Researcher: The target is a bacterial class I SAM-dependent methyltransferase, possibly just one domain: MNYYQNFNSTILDLVEESAVNFCEFGCGAGSLAQAVKKKIPHARYTGVDIAAEPLAQARHVLDNSILLNLDACPRWDENPQLLASRPSEGFDCIVFGDVLEHLYEPEKSVDQAAHWLRPGGCLIASVPNVQHW

The starting nanobody, numbered sequentially rather than by an antibody scheme, is: QVQLVQSGGGLVQAGGSLRLSCAASVRLDSLLVVGWYRQAPGKQRELVADIDTESDTKYADSGKGRFTISRDNAKNTVYLQMNRLKPEDTAVYYCHAWYDGPDNNEAWGQGTQVTVSS

Modelled complex:
Amino acid sequence: MNYYQNFNSTILDLVEESAVNFCEFGCGAGSLAQAVKKKIPHARYTGVDIAAEPLAQARHVLDNSILLNLDACPRWDENPQLLASRPSEGFDCIVFGDVLEHLYEPEKSVDQAAHWLRPGGCLIASVPNVQHW
Amino acid sequence: QVQLVQSGGGLVQAGGSLRLSCAASVRLDSLLVVGWYRQAPGKQRELVADIDTESDTKYADSGKGRFTISRDNAKNTVYLQMNRLKPEDTAVYYCHAWYDGPDNNEAWGQGTQVTVSS
């Protein structure tokens, strides 16, 4: 069983079917975005990654594709593409997919995510199980 | 160190056409995605169109059917043909590229004003 298939399945179980606006940090080639849109066809999905090639592969499934190193972006409202992707009331769901363990100060990104969620929005984070590496 | 130099733009009447050009300092096939964003006064920057190394294109709804993106590898240049322009298309247009680099993975052009008069 693939780790990413289990992660996507777990995330899909947590997501309310009424959710519309998603943002995923560490989206890679967009496998979660594809799964979300299969379940929620009207979803608007923003994907953020530091790796250009996987992100370029994801561009047709993502409504917004943002190449960004979170460690180099201490304030999200200073990145024009990220700011433009933010819904007026905030995201319904923000996902950190195996990205927090790579940040110098992950708590700053989590704090900003909390401010960028709509009231009652969902924040989901994953880290890899080191026993399976 | 990828540089994108834009040309084209200017003032045009509604219904008119313009072609924007974006010349890269490197071979285009070393750029994963090249495209155009625009920003009108008081608005956020938004994607207009992009094209990848396989010439696969993506268009925003606002210009779909009116705008065409293309690439000329021999000239290291990407073009945005904008037809049937509307006053709502008035904005600064920015060329943008993604690439695999050791320190920097994207480049922006300097911006080109497009003004569509009614």

How does it sit?

Modeller: These structures and binding changes are computed predictions, not observations. The nanobody's CDR1 rests on the target helix around Ala52 and Ala56, while CDR2 surrounds target Arg59. CDR3 reaches a strand at target Leu67, and the framework meets another helix around target Gln81.

Researcher: The first step is Val33→Tyr, in CDR1. The valine lies against target Ala56 and Arg59. What happens?

Modeller: Predicted binding is sharply reduced, with no reliable pose. The ring is probably too bulky here.

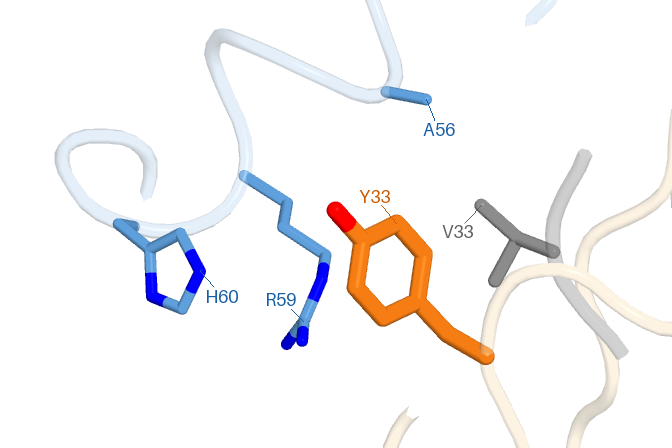
Val33→Tyr near Ala56, Arg59 and His60, with the old side chain gray, the new one orange and target residues blue. Only one of the repeated predictions is pictured each time, with dashes for its possible hydrogen bonds; the text follows the consensus of the predictions, so the two can differ.

Researcher: And Leu32→Val next door, where leucine touches target Ala52 and Glu53?

Modeller: It comes out ahead in the prediction and becomes the running best. Valine keeps those contacts, and nanobody Asn105 gains a hydrogen bond to the backbone of target Ile50. A shorter side chain may let the loops settle closer.

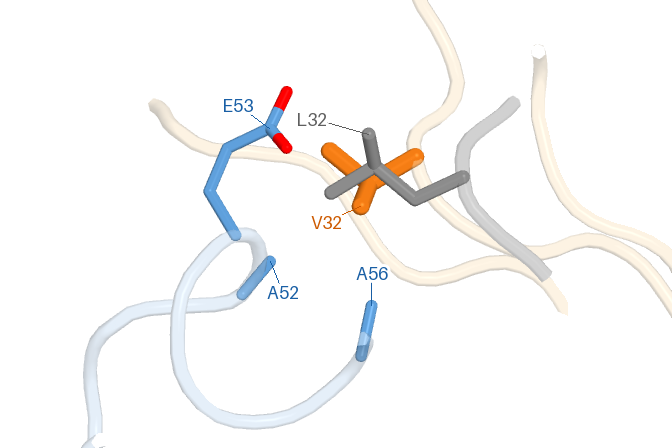
Leu32→Val with target Ala52, Glu53 and Ala56.

Researcher: What about His96→Pro, at the base of CDR3? The histidine only grazes target Gln81.

Modeller: It falls far behind in the prediction, without a convincing pose. Proline lacks a backbone amide hydrogen and may disrupt the strand supporting the loop.

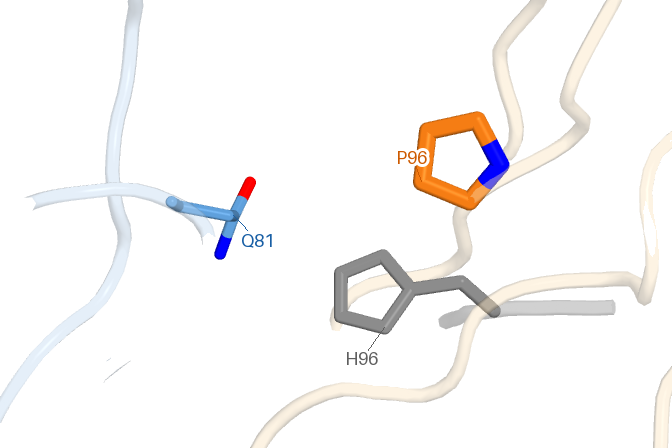
His96→Pro with target Gln81.

Researcher: In CDR2, Asp56 has a backbone hydrogen bond with target Arg59 and also bonds to His60. What does Asp56→Asn do?

Modeller: Predicted binding is essentially unchanged, so aspartate stays. Asparagine keeps only the backbone bond. Nanobody Lys58 loses its bond to target Arg59, while Val33 gains contact there. This position's charge seems dispensable.

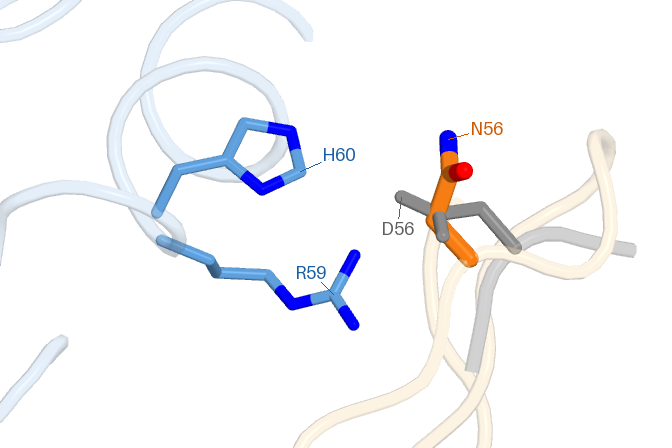
Asp56→Asn with target Arg59 and His60.

Researcher: And Lys58→Arg? That CDR2 lysine hydrogen-bonds to the backbone of target Arg59.

Modeller: Predicted binding is reduced. The arginine bonds to target Ser65 instead and lies against Arg59, where the neighbouring positive charges probably repel.

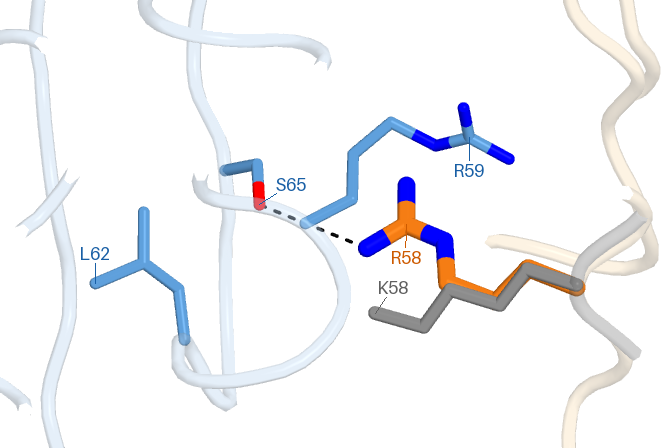
Lys58→Arg with target Arg59, Leu62 and Ser65.

Researcher: Trp98 in CDR3 covers target Leu55, Ala56, Arg59, Ser65 and Leu67. How does Trp98→Lys fare?

Modeller: It comes out far behind in the prediction, and its placement is uncertain. A flexible, charged chain probably cannot replace a ring on this largely hydrophobic patch.

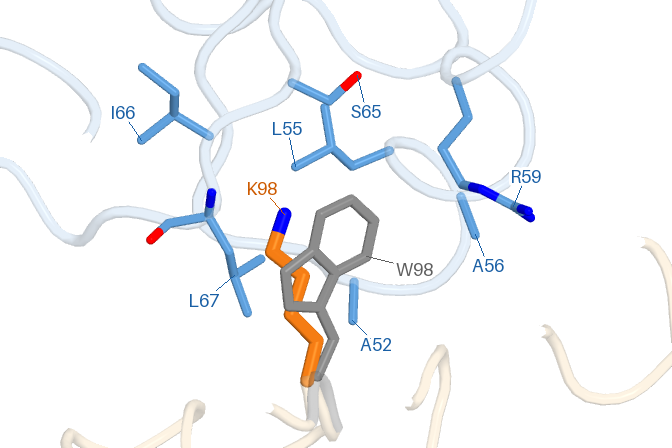
Trp98→Lys laid onto the earlier pose, with target Leu55, Ala56, Arg59 and Leu67.

Researcher: And Trp98→Phe, on that same patch?

Modeller: The prediction is about level, so tryptophan stays. Phenylalanine touches target Ala52, Leu55, Ala56 and Leu67. Nanobody Val33 gains contact with target Arg59 and Asp56 forms a salt bridge to it, but Asn105 loses its bond to target Ile50. A smaller ring appears sufficient.

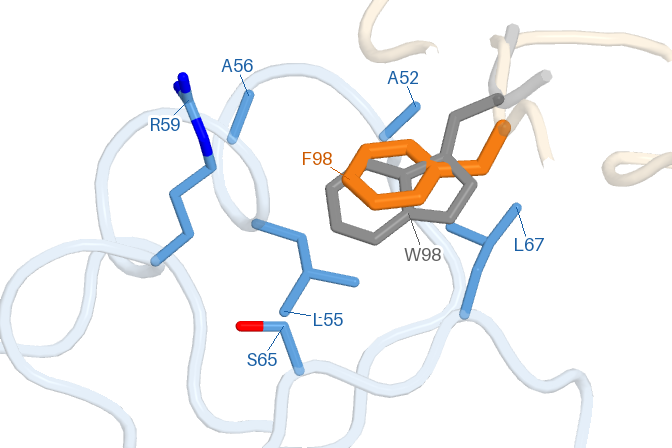
Trp98→Phe with target Ala52, Leu55, Ala56 and Leu67.

Researcher: Asp50 in CDR2 forms a salt bridge with target Arg59. What follows from Asp50→Lys?

Modeller: Predicted binding is greatly reduced, and no dependable pose emerges. Reversing the charge likely turns attraction into repulsion.

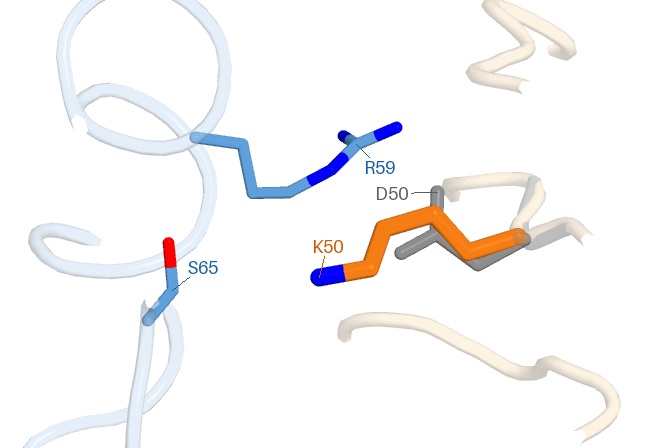
Asp50→Lys laid onto the earlier pose, with target Arg59 and Ser65.

Researcher: What of Thr57→Met? This CDR2 threonine just brushes target Arg59 and His60.

Modeller: Predicted binding hardly moves, and threonine stays. Methionine is equally peripheral, so it probably has little to grip.

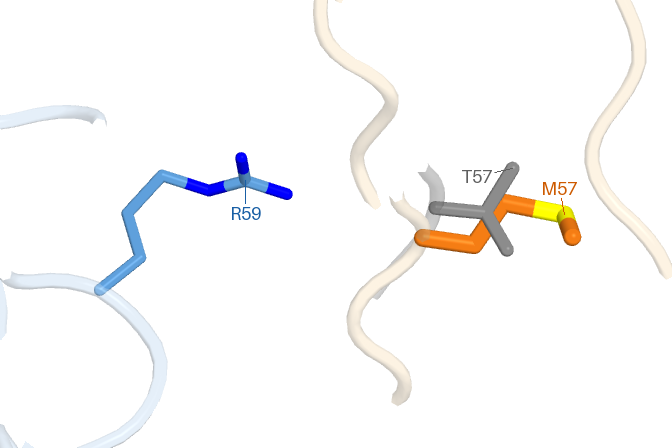
Thr57→Met with target Arg59.

Researcher: And Val33→Pro, where valine now rests on target Ala56?

Modeller: The prediction puts it far behind, with no clear pose. Proline may distort CDR1. Together with the tyrosine result, this suggests a need for both modest size and an ordinary backbone.

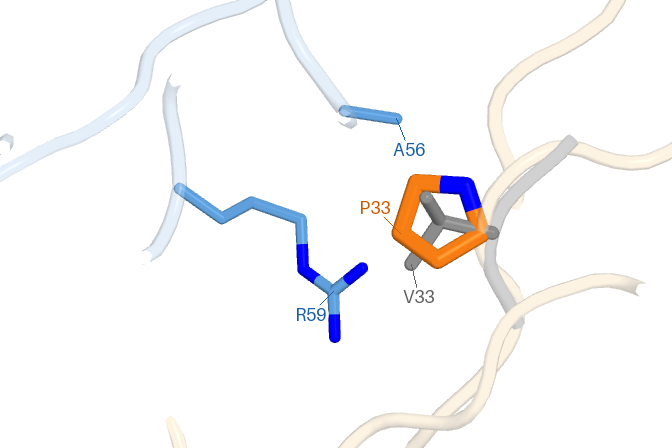
Val33→Pro laid onto the earlier pose, with target Ala56 and Arg59.

Researcher: How does Asp50→Glu do, given the aspartate's salt bridge to target Arg59?

Modeller: Predicted binding is heavily reduced, and the pose is unresolved. The charge is preserved, so the extra methylene presumably misplaces the carboxylate or crowds the site.

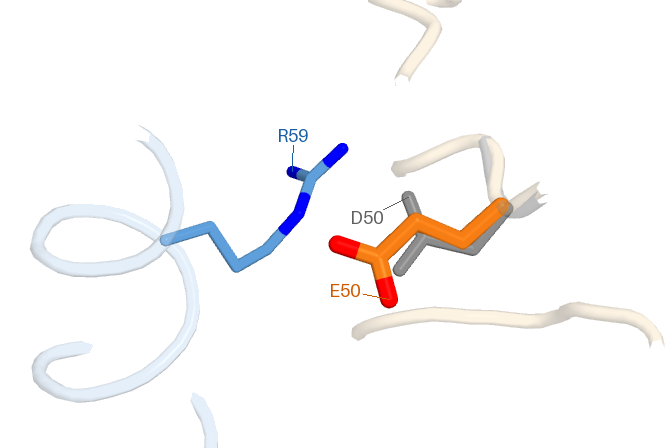
Asp50→Glu laid onto the earlier pose, with target Arg59.

Researcher: And Asp50→Tyr, replacing the same partner of target Arg59?

Modeller: It lands far behind in the prediction, without a trustworthy pose. All the replacements here are larger than aspartate, so tight space could matter as much as charge.

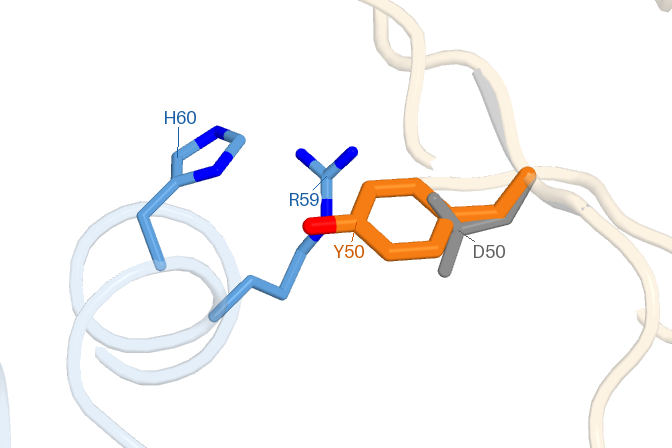
Asp50→Tyr laid onto the earlier pose, with target Arg59 and His60.

Researcher: What about Trp98→Tyr, where tryptophan spans the patch from target Leu55 to Leu67?

Modeller: Predicted binding is improved, and Tyr98 joins Val32 in the running best. Tyrosine touches target Ala52, Leu55 and Leu67, and nanobody Asp56 gains a salt bridge to target Arg59. An aromatic ring seems to suit the patch, but phenylalanine brings that bridge too, so the contacts don't explain tyrosine's advantage.

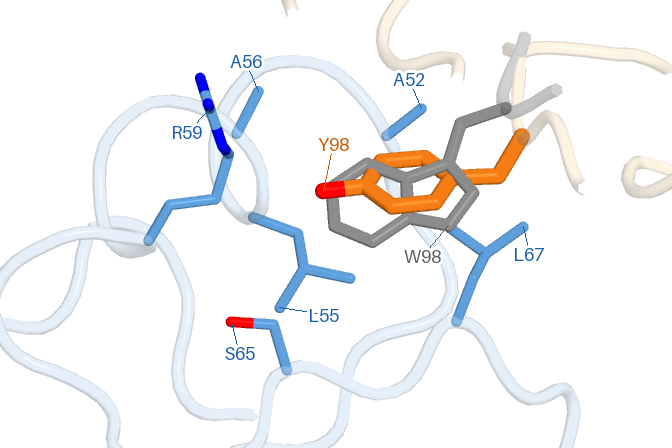
Trp98→Tyr with target Ala52, Leu55 and Leu67.

Researcher: Asn105 in CDR3 now leans on target Leu67. What does Asn105→Gln give?

Modeller: A large reduction in predicted binding. Glutamine keeps that contact and hydrogen-bonds to the backbone of target Ile50. However, nanobody Tyr37 loses its packing against target Gln81, and Asp56 loses its salt bridge. The longer chain may shift the whole nanobody.

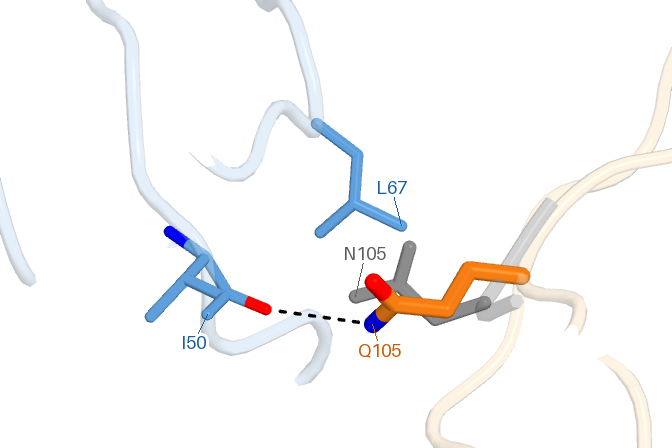
Asn105→Gln with target Ile50 and Leu67.

Researcher: And Asp52→Asn? This CDR2 aspartate also forms a salt bridge with target Arg59.

Modeller: It trails by a wide margin in the prediction, with no credible pose. Asparagine is nearly the same size, which points to the lost charge.

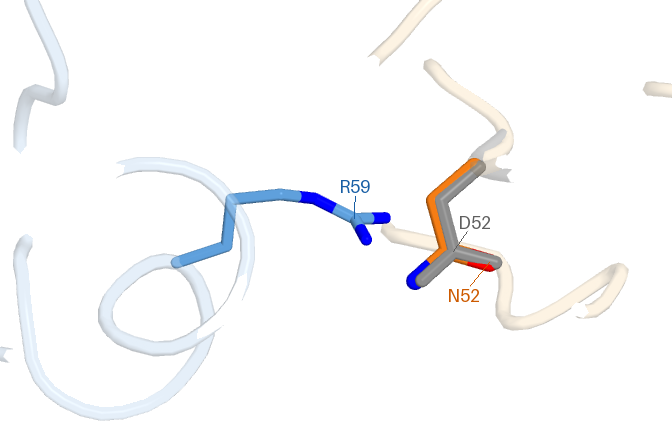
Asp52→Asn laid onto the earlier pose, with target Arg59.

Researcher: Asp100 in CDR3 touches target Ala52 and hydrogen-bonds to the backbone of Ala52 and Glu53, close to Glu53's negative charge. How does Asp100→Lys fare?

Modeller: Predicted binding is strongly reduced. Lysine lies against target Glu53 and forms a salt bridge with it, but the backbone bonds vanish and nanobody Asn105 leaves target Leu67. Aspartate probably caps the start of the helix, which seems worth more than an exposed charge pair.

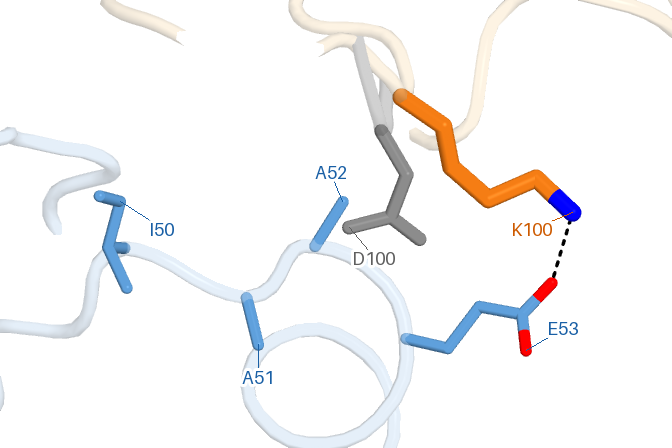
Asp100→Lys with target Ala52 and Glu53.

Researcher: And Tyr99→Trp, also in CDR3? The tyrosine only skims target Ala52 and Leu67.

Modeller: It comes out ahead in the prediction, so the running best takes Trp99. Tryptophan makes equally light contact, and nanobody Asp56 loses its salt bridge. The contacts don't account for the gain.

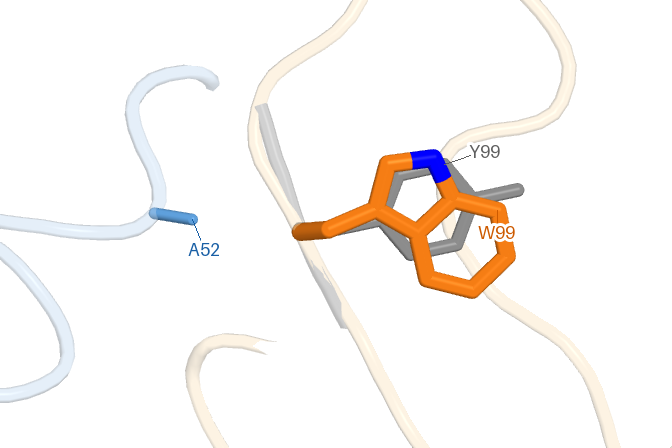
Tyr99→Trp with target Ala52.

Researcher: What about His96→Gln, where histidine makes glancing contact with target Gln81?

Modeller: Predicted binding is about the same, so histidine stays. Glutamine also just grazes the target, suggesting that proline's penalty comes from the backbone.

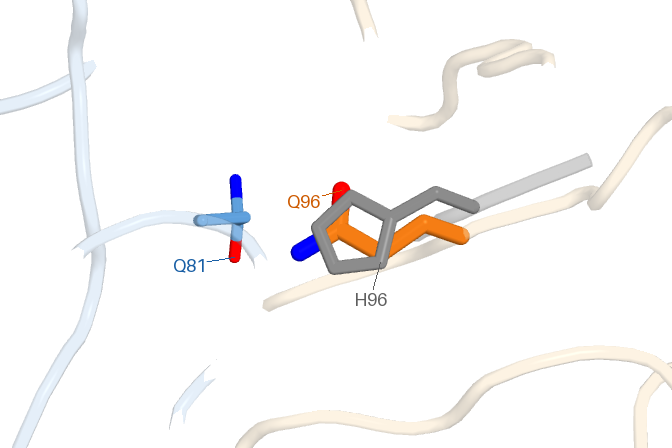
His96→Gln with target Gln81.

Researcher: Which design is best overall?

Modeller: The one with Leu32→Val + Trp98→Tyr + Tyr99→Trp. It comes out far ahead of the start in the prediction, although confidence in its interface is only moderate.

Its sequence is: QVQLVQSGGGLVQAGGSLRLSCAASVRLDSLVVVGWYRQAPGKQRELVADIDTESDTKYADSGKGRFTISRDNAKNTVYLQMNRLKPEDTAVYYCHAYWDGPDNNEAWGQGTQVTVSS

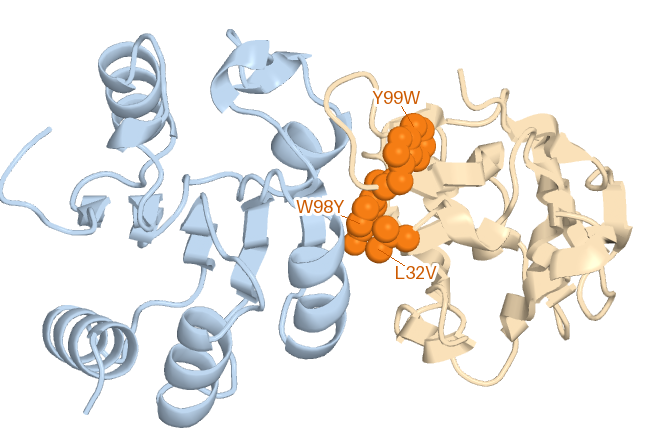
The whole final complex, with the target pale blue, the nanobody pale orange and side chains that differ from the start as orange spheres.

Researcher: What does this target want from a binder?

Modeller: The predictions favor short acidic side chains, nanobody Asp50 and Asp52, against target Arg59, with lysine rather than arginine at position 58. They favor an aromatic residue at 98, preferably tyrosine, over target Leu55 and Leu67, and tryptophan beside it at 99. Valines at 32 and 33 suit the target helix, Asp100 holds its exposed backbone, and the short Asn105 suits target Leu67. Framework Tyr37 and Trp108 meet target Gln81, though neither is varied, while positions 56, 57 and 96 allow some change.

The predictions disfavor proline at 33 or 96, larger side chains at 33, 50 or 105, and loss of the charge at 52. They also count against lysine on the hydrophobic patch, and against trading Asp100's backbone hydrogen bonds for a salt bridge.